The binder covers a patch of human ferredoxin-fold anticodon-binding domain-containing protein 1 (FDXACB1) where a lysine-bearing loop runs into a helix, beside strands that carry several hydrophobic side chains.

The target sequence is: LYPPCYVHDVSFWIDQKKGFDELEFHTVARAVSQDTIISIQFLSRFQHPKTQQVSLCYRLTYQTCDKALTQQQVASMQSQFRKEIQQHLYVIPR

The binder is an antibody Fv that starts as: VH: QVQLVQSGAEVKKPGATVKISCKVSGYTFTDYYMHWVQQAPGKGLEWMGRVDPEDGETKYDPKFQGRVTITADTSTDTAYMELSSLRSEDTAVYYCARDYYGDISYWRYFDYWGQGTLVTVSS VL: DIVMTQSPDSLAVSLGERATINCKSSQSVLYSSDNKNYLAWYQQKPGQPPKLLIYWASTRESGVPDRFSGSGSGTDFTLTISSLQAEDVAVYYCQQYYDTPTFGQGTKLEQL

A model of the two together, with the target as the first chain:
């Protein structure tokens, strides 16, 4: 058994005063993907040397055991996830 | 030097409303969230909610949602906590507390506290 | 809500002896994005507000004596007073700030 696995990274600028809610980030990912995102891995923190703005990057792995995912379905979930984190977490997707 | 100075003790009857003030000095009021914490007699500390003095945004613990209103007045550098429909179990010391600024985290710890305000609710 | 449970509820320690207070969280308070434990310790003496002692599980706040130390990770944390002084008689609280802040029930430290 070898279901297809899709990997997409997401990076975004945070609002450093408001802060970044990592728990809510995971909650939004699970909700938008209906638990299709099986892994969320922190990759990196970047601080822009001129503006001092901070961005974070996470790797999302999409996979199911009980239905076939298409690349288009995953791209749609990824697009919606980017919208939802901007709306709920004070972030600006890159 | 950072100071958080609260209004004095109050005695209230059940069903009344209390409004406690917390005047700050020694730092820029709009740079930090202001939190309120309840400590009932012989009990531990319970977080009630917070306000961002810069834009007025609030978050409340569900236990107090609907009865608590937290505000900030940037013209006087004063935060307020108003608790309505008081019950005997609301008898407690109430603290304002400043969170730490300067990290990426959403929730923070409290580095400075007000002296506390005792509210007694009795018939 | 993340439940914080302290043990013991109270303890008595002779001056100069070691005091150990434990705190357990109902879920991990370790953030993956910065690899920090979001846990603080407070001291509260009678009639006074809480005073911050330790943050990020093990970092001592400025002005806090060296005899206070914090340790642990994930769900299990410890506050240690290496040599008890009379002024250390107080109630001690742990607090998580991984999510909506919650406090342990407190540990009363008394002089034996």
């Amino acid at each position: 058994l070898y279901p297809p696995c899709y990997v997409h990274d997401v990076s975004f600028w945070i609002d450093q005063k408001k802060g970044f809610d990592e728990l809510e980030f995971h909650t939004v990912a699970r909700a938008v993907s209906q638990d299709t995102i099986i892994s969320i891995q922190f990759l990196s923190r970047f601080q822009h040397p001129k503006t001092q703005q901070v961005s974070l990057c996470y790797r999302l792995t999409y996979q199911t055991c009980d239905k076939a995912l298409t690349q288009q379905q995953v791209a749609s979930m990824q697009s919606q996830f980017r919208k939802e984190i901007q709306q709920h977490l004070y972030v600006i997707p890159r | 030097q950072v100071q958080l100075v609260q209004s004095g003790a109050e005695v209230k009857k059940p069903g009344a409303t209390v409004k406690i003030s917390c005047k700050v000095s020694g730092y820029t009021f709009t740079d930090y969230y202001m939190h309120w914490v309840q400590q009932a007699p012989g009990k531990g500390l319970e977080w009630m909610g917070r306000v961002d003095p810069e834009d007025g945004e609030t978050k409340y613990d569900p236990k107090f949602q609907g009865r608590v209103t937290i505000t900030a007045d940037t013209s006087t550098d004063t935060a307020y906590m108003e608790l309505s429909s008081l019950r005997s179990e609301d008898t407690a010391v109430y603290y304002c507390a400043r969170d730490y600024y300067g990290d990426i985290s959403y929730w923070r710890y409290f580095d400075y506290w007000g002296q506390g305000t005792l509210v007694t609710v009795s018939s | 809500d993340i439940v914080m449970t302290q043990s013991p509820d109270s303890l008595a320690v002779s001056l100069g002896e070691r005091a150990t207070i434990n705190c357990k969280s109902s879920q991990s308070v370790l953030y993956s994005s910065d690899n920090k434990n979001y846990l603080a310790w407070y001291q509260q003496k009678p009639g006074q507000p809480p005073k911050l002692l330790i943050y990020w599980a093990s970092t001592r706040e400025s002005g806090v004596p060296d005899r206070f130390s914090g340790s642990g990770s994930g769900t299990d944390f410890t506050l240690t007073i290496s040599s008890l002084q009379a002024e250390d008689v107080a109630v001690y609280y742990c607090q998580q700030y991984y999510d909506t802040p919650t406090f342990g029930q407190g540990t009363k430290l008394e002089q034996l």

Residues are numbered sequentially along each chain, not by an antibody scheme. All structures and outcomes are computational, with each verdict coming from a predicted complex rather than an assay. The starting Fv, which is the initial working design, cannot be placed on the target with confidence.

Changing VH Tyr33 to Glu in CDR-H1 and VH Glu57 to Phe in CDR-H2 is predicted to impair binding. One loop trades an aromatic ring for a negative charge and the other does the reverse. Neither Fv docks reliably, so contacts cannot explain the result, and both mutations are dropped.

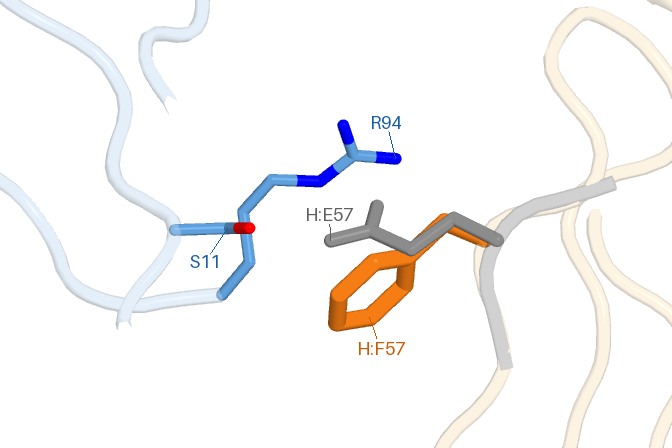
VH Glu57 to Phe is shown near target Ser11 and Arg94, with the old binder laid onto the new pose, the old side chain gray, the new one orange and target residues blue. Only one of the repeated predictions is pictured each time, with dashes for its possible hydrogen bonds; the text counts only contacts that most of the models share.

In CDR-H3, VH Tyr101 to Gln with VH Ser105 to Phe probably destabilizes the predicted complex. The loop loses one ring and gains another in place of a small polar residue, but its placement remains too uncertain to suggest a cause. The starting Fv stays.

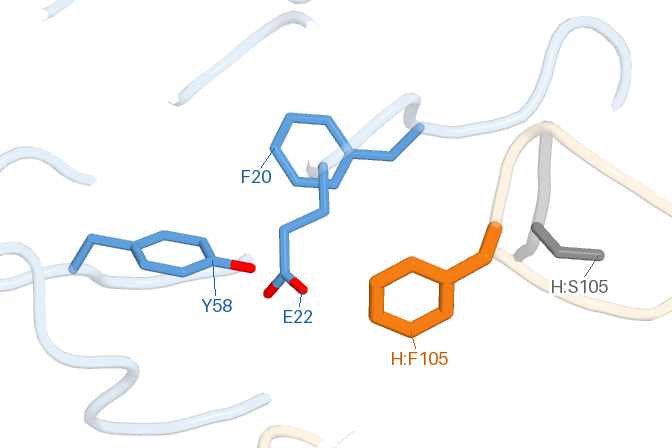
VH Ser105 to Phe is shown with target Phe20, Glu22 and Tyr58.

Pairing VL Gln27 to Glu in CDR-L1 with VL Asp99 to Ser in CDR-L3 is predicted to improve binding. The Fv now takes a defined position, with Ser99 grazing target Leu23 and Glu27 making no consistent contact. Removing a carboxylate beside a leucine, and close to acidic target Glu22, may help, although the two effects are not separated. This variant becomes the working design.

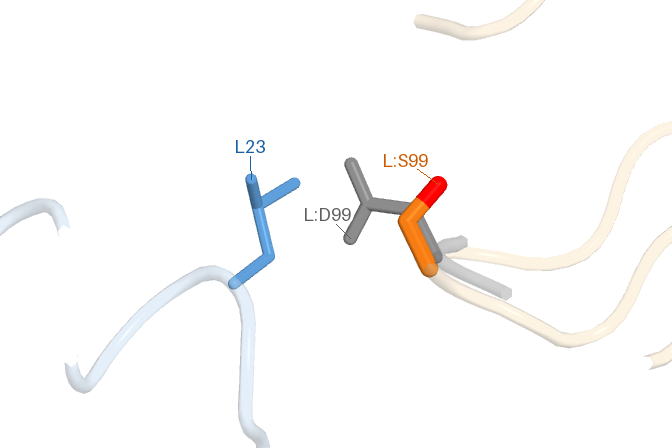
VL Asp99 to Ser is shown beside target Leu23.

Reverting VL Glu27 to Gln while changing VL Asn35 to Glu, also in CDR-L1, is predicted to stabilize the complex slightly. Gln27 brushes target Leu23, which may suit a neutral amide better than a charge, while neither residue at position 35 engages the target. Both mutations are kept, leaving VL Glu35 and Ser99 as the differences from the start.

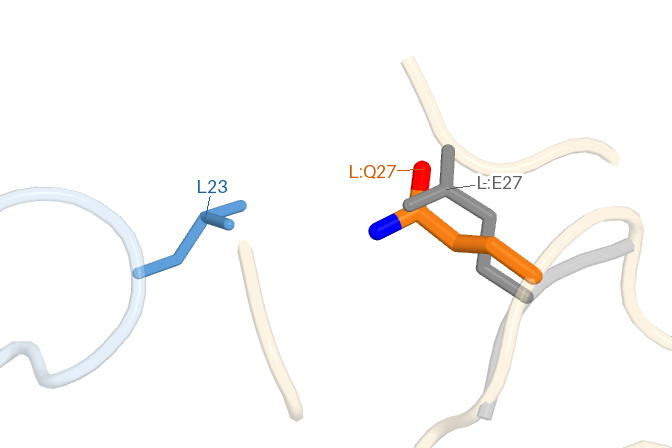
VL Glu27 to Gln is shown beside target Leu23.

VL Glu35 to Asn with VL Thr100 to Tyr in CDR-L3 leaves predicted binding about the same. Neither position holds a target contact before or after. Elsewhere, VH Ile104 gains packing against target Val54 and VH Tyr106 loses its backbone hydrogen bond with target Phe20, changes that may offset each other. The working design stands.

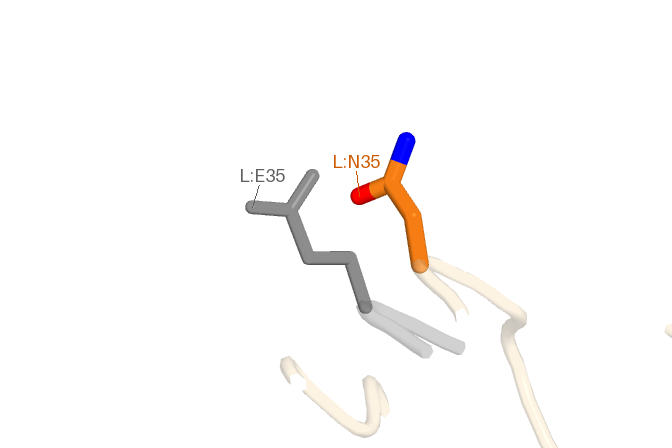
VL Glu35 to Asn is shown, with no target residue close enough to draw.

Combining VL Glu35 to Asn with VL Tyr97 to His in CDR-L3 has little effect on the predicted stability of the complex. Neither the phenol nor the smaller imidazole engages the target consistently, nor does position 35, which fits the neutral result. The variant is not adopted.

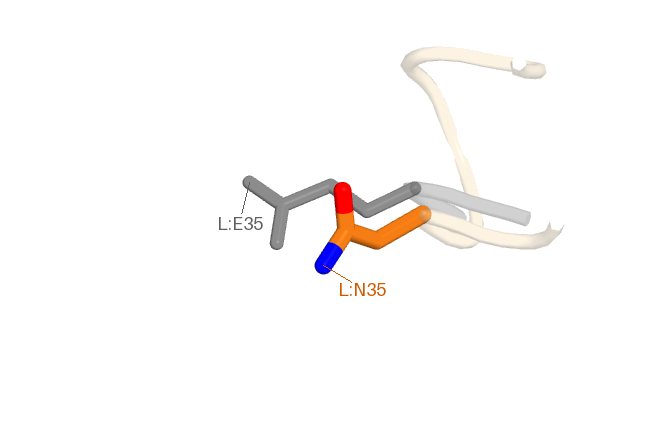
VL Glu35 to Asn appears with no target residue in drawing range.

When VL Glu35 to Asn accompanies VL Thr59 to Glu in CDR-L2, the variant is predicted to impair binding slightly. A negative charge moves between two sites that lack steady contact with the target, so the interface offers no direct explanation. The working design is retained.

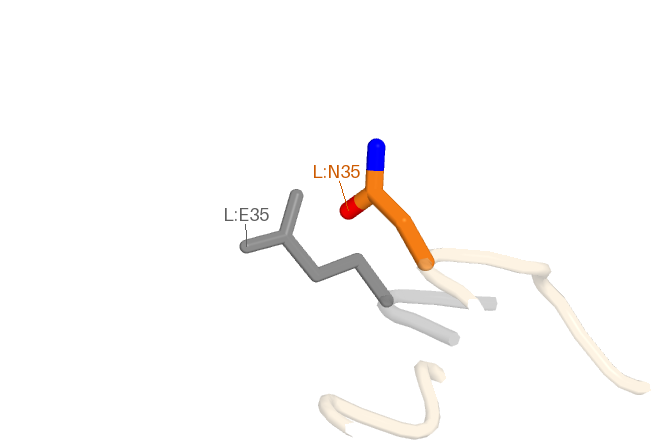
VL Glu35 to Asn is shown without target residues, as none lies near enough.

VL Ser32 to Thr in CDR-L1, together with VL Glu35 to Asn, makes essentially no difference to predicted binding. Serine and threonine both hydrogen-bond to target Glu22 through backbone and side chain, and position 35 remains out of contact. The shared hydroxyl appears to preserve the interaction, with no evident benefit from the added methyl. Neither mutation is kept.

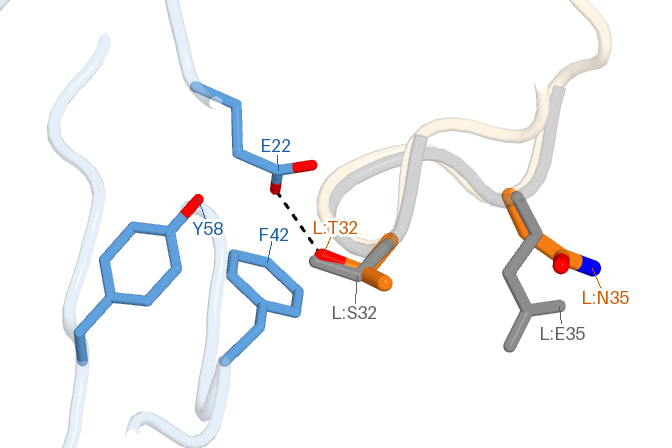
VL Ser32 to Thr and Glu35 to Asn are shown with target Glu22, Phe42 and Tyr58.

A variant with VL Glu35 to Asn and VL Tyr98 to Trp in CDR-L3 is predicted to improve binding slightly. Like tyrosine, tryptophan rests against target Leu23, and its larger ring may cover the leucine more fully. The gain comes despite the loss of hydrogen bonds from the VH Tyr106 backbone to target Phe20 and from the VL Ser32 side chain to target Glu22. Position 35 still makes no contact, though it may contribute indirectly. The working design now differs from the start by VL Trp98 and Ser99.

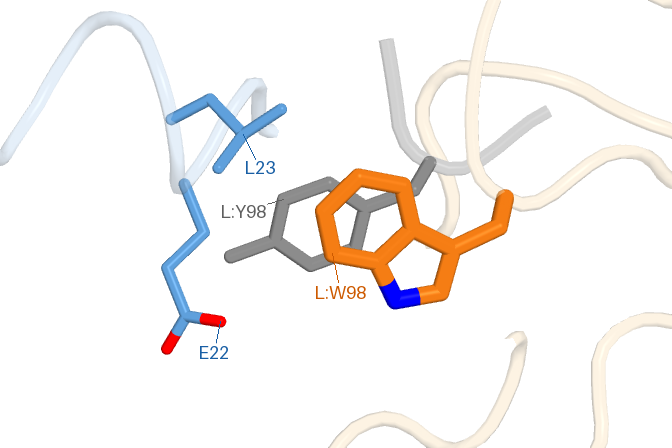
VL Tyr98 to Trp is shown with target Glu22 and Leu23.

Returning VL Trp98 to Tyr and changing VL Pro101 to Tyr is predicted to destabilize the complex slightly. Position 98 stays against target Leu23, and position 101 stays off the target. Hydrogen bonds appear from VH Asp103 to target Gln16 and from VL Ser32 to target Glu22, so the contacts do not explain the decline; the proline may help shape CDR-L3. The variant is set aside.

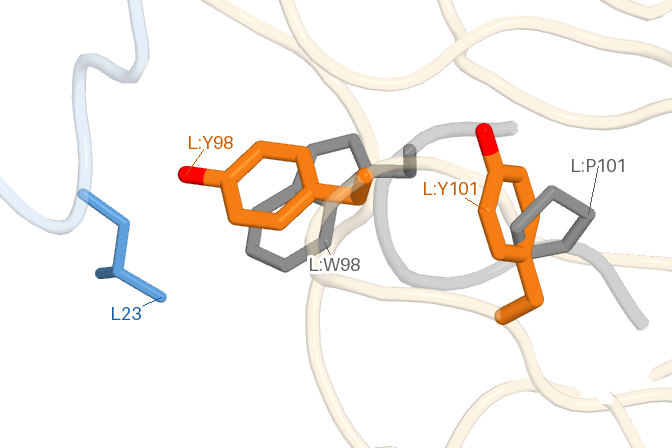
VL Trp98 to Tyr and Pro101 to Tyr are shown with target Leu23.

With VL Leu30 to Phe in CDR-L1 and VL Trp98 to Tyr, predicted binding is roughly unchanged. Phenylalanine finds no more lasting contact than leucine does, and either ring at position 98 lies against target Leu23. The working design keeps Leu30 and Trp98.

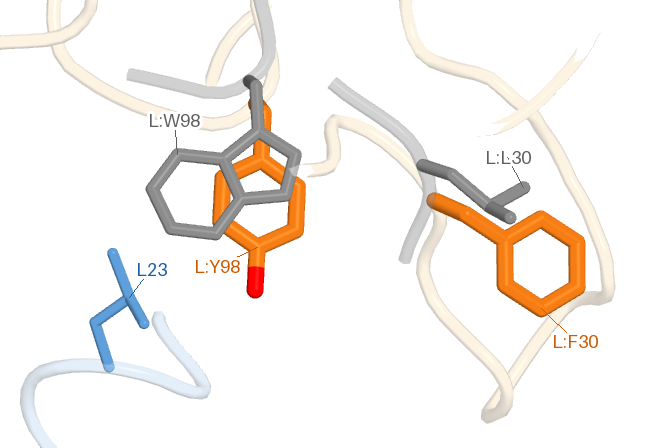
VL Trp98 to Tyr and Leu30 to Phe are shown with target Leu23.

VL Trp98 to Tyr plus VL Thr100 to His is predicted to impair binding a little. Packing against target Leu23 persists, and neither residue at position 100 engages the target. VH Tyr106 regains its backbone bond with target Phe20 and meets target Tyr90, while VL Tyr31 hydrogen-bonds to the Phe20 backbone. These additions leave the outcome unexplained, and the variant is discarded.

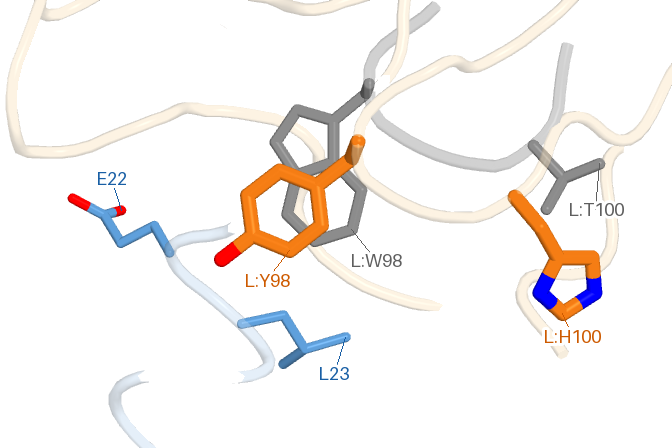
VL Trp98 to Tyr and Thr100 to His are shown with target Glu22 and Leu23.

VL Ser33 to Pro in CDR-L1 with VL Trp98 to Tyr is predicted to stabilize the complex greatly. Ser33 hydrogen-bonds to target Glu22 and touches target Phe42; proline gives up that bond and nestles against both Phe42 and target Leu56. Tyr98 keeps the Leu23 contact and now packs against and hydrogen-bonds to Glu22. VH Ile104 gains contact with target Arg45, and VH Tyr106 with target Tyr90 and the Phe20 backbone, while VH Arg108 loses a bond to the target Gln16 backbone.

Proline's nonpolar ring plausibly suits the hydrophobic strands and may stiffen the loop. Restoring Tyr98 brings no gain in the earlier combinations, which suggests a role for proline, although it is not tested alone. Both mutations are carried forward.

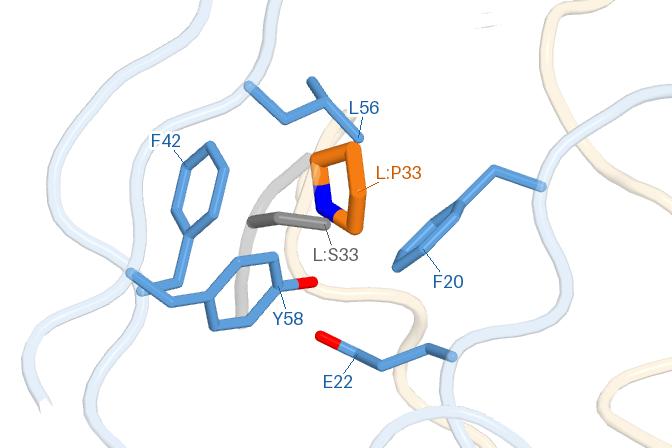
VL Ser33 to Pro is shown with target Phe20, Glu22, Phe42, Leu56 and Tyr58, with the old binder laid onto the new pose.

Changing VL Trp56 to Tyr in CDR-L2 and VL Ser99 to Ala is predicted to improve binding. Neither ring at VL position 56 contacts the target steadily. Ala99 sits against target Leu23 as serine does, and VL Tyr31 gains packing with target Phe20. A plain methyl may suit the leucine better than a hydroxyl-bearing side chain, though either mutation could be responsible. Both are kept.

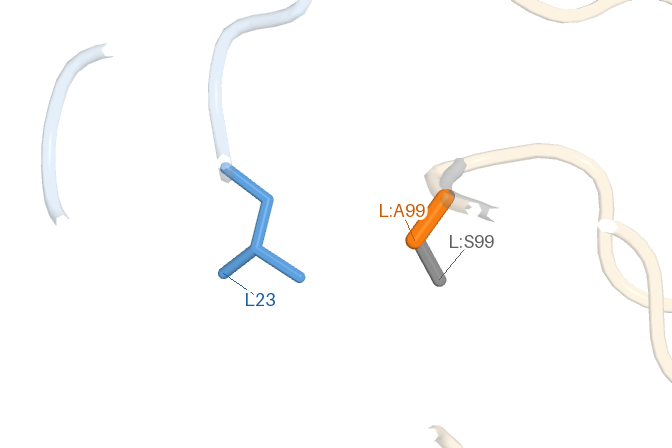
VL Ser99 to Ala is shown beside target Leu23.

This variant is the best overall and is predicted to bind far better than the start, with a confidently modelled interface. Its net mutations are VL Ser33 to Pro, Trp56 to Tyr and Asp99 to Ala.

Its sequence is: VH: QVQLVQSGAEVKKPGATVKISCKVSGYTFTDYYMHWVQQAPGKGLEWMGRVDPEDGETKYDPKFQGRVTITADTSTDTAYMELSSLRSEDTAVYYCARDYYGDISYWRYFDYWGQGTLVTVSS VL: DIVMTQSPDSLAVSLGERATINCKSSQSVLYSPDNKNYLAWYQQKPGQPPKLLIYYASTRESGVPDRFSGSGSGTDFTLTISSLQAEDVAVYYCQQYYATPTFGQGTKLEQL

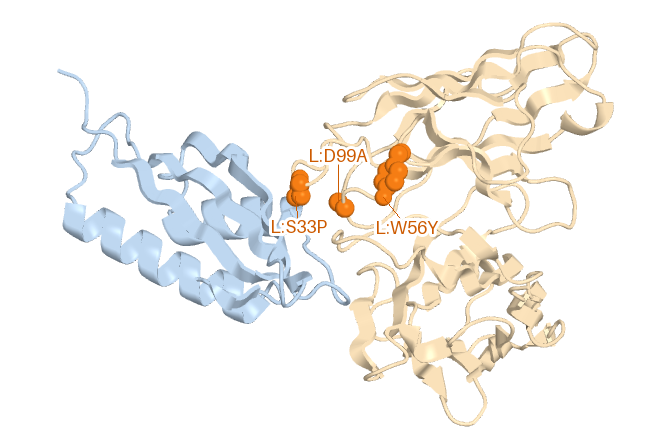
The final complex is shown with the target pale blue, the binder pale orange and side chains that differ from the start as orange spheres.

Against this target, the predictions favor acidic CDR-H2 residues (VH Asp52, Glu54, Asp55 and Glu57) facing target Lys17 and Lys18, with VH Tyr33 lying along Lys18. In CDR-H3, Asp103 pairs with target Arg45, hydrophobic Ile104 covers target Ile14, Val54 and Leu56, and Trp107 hydrogen-bonds to target Asp21. Aromatic VH Tyr106 lies on the target loop and joins Ile104 in backbone bonding to target Phe20. These VH roles are read from the model rather than tested individually.

On VL, the predictions favor proline at 33 against target Phe42 and Leu56, a small hydroxyl residue at 32 for target Glu22, aromatic rings at 31 and 98, and a small uncharged residue at 99 beside target Leu23. On the evidence of paired mutations, they argue against an acid at VL 99 or 59 and against replacing VL Pro101 or the VH Tyr33 and Glu57 pair. Larger side chains at VL 30 and 100, which stay off the target, show no predicted benefit.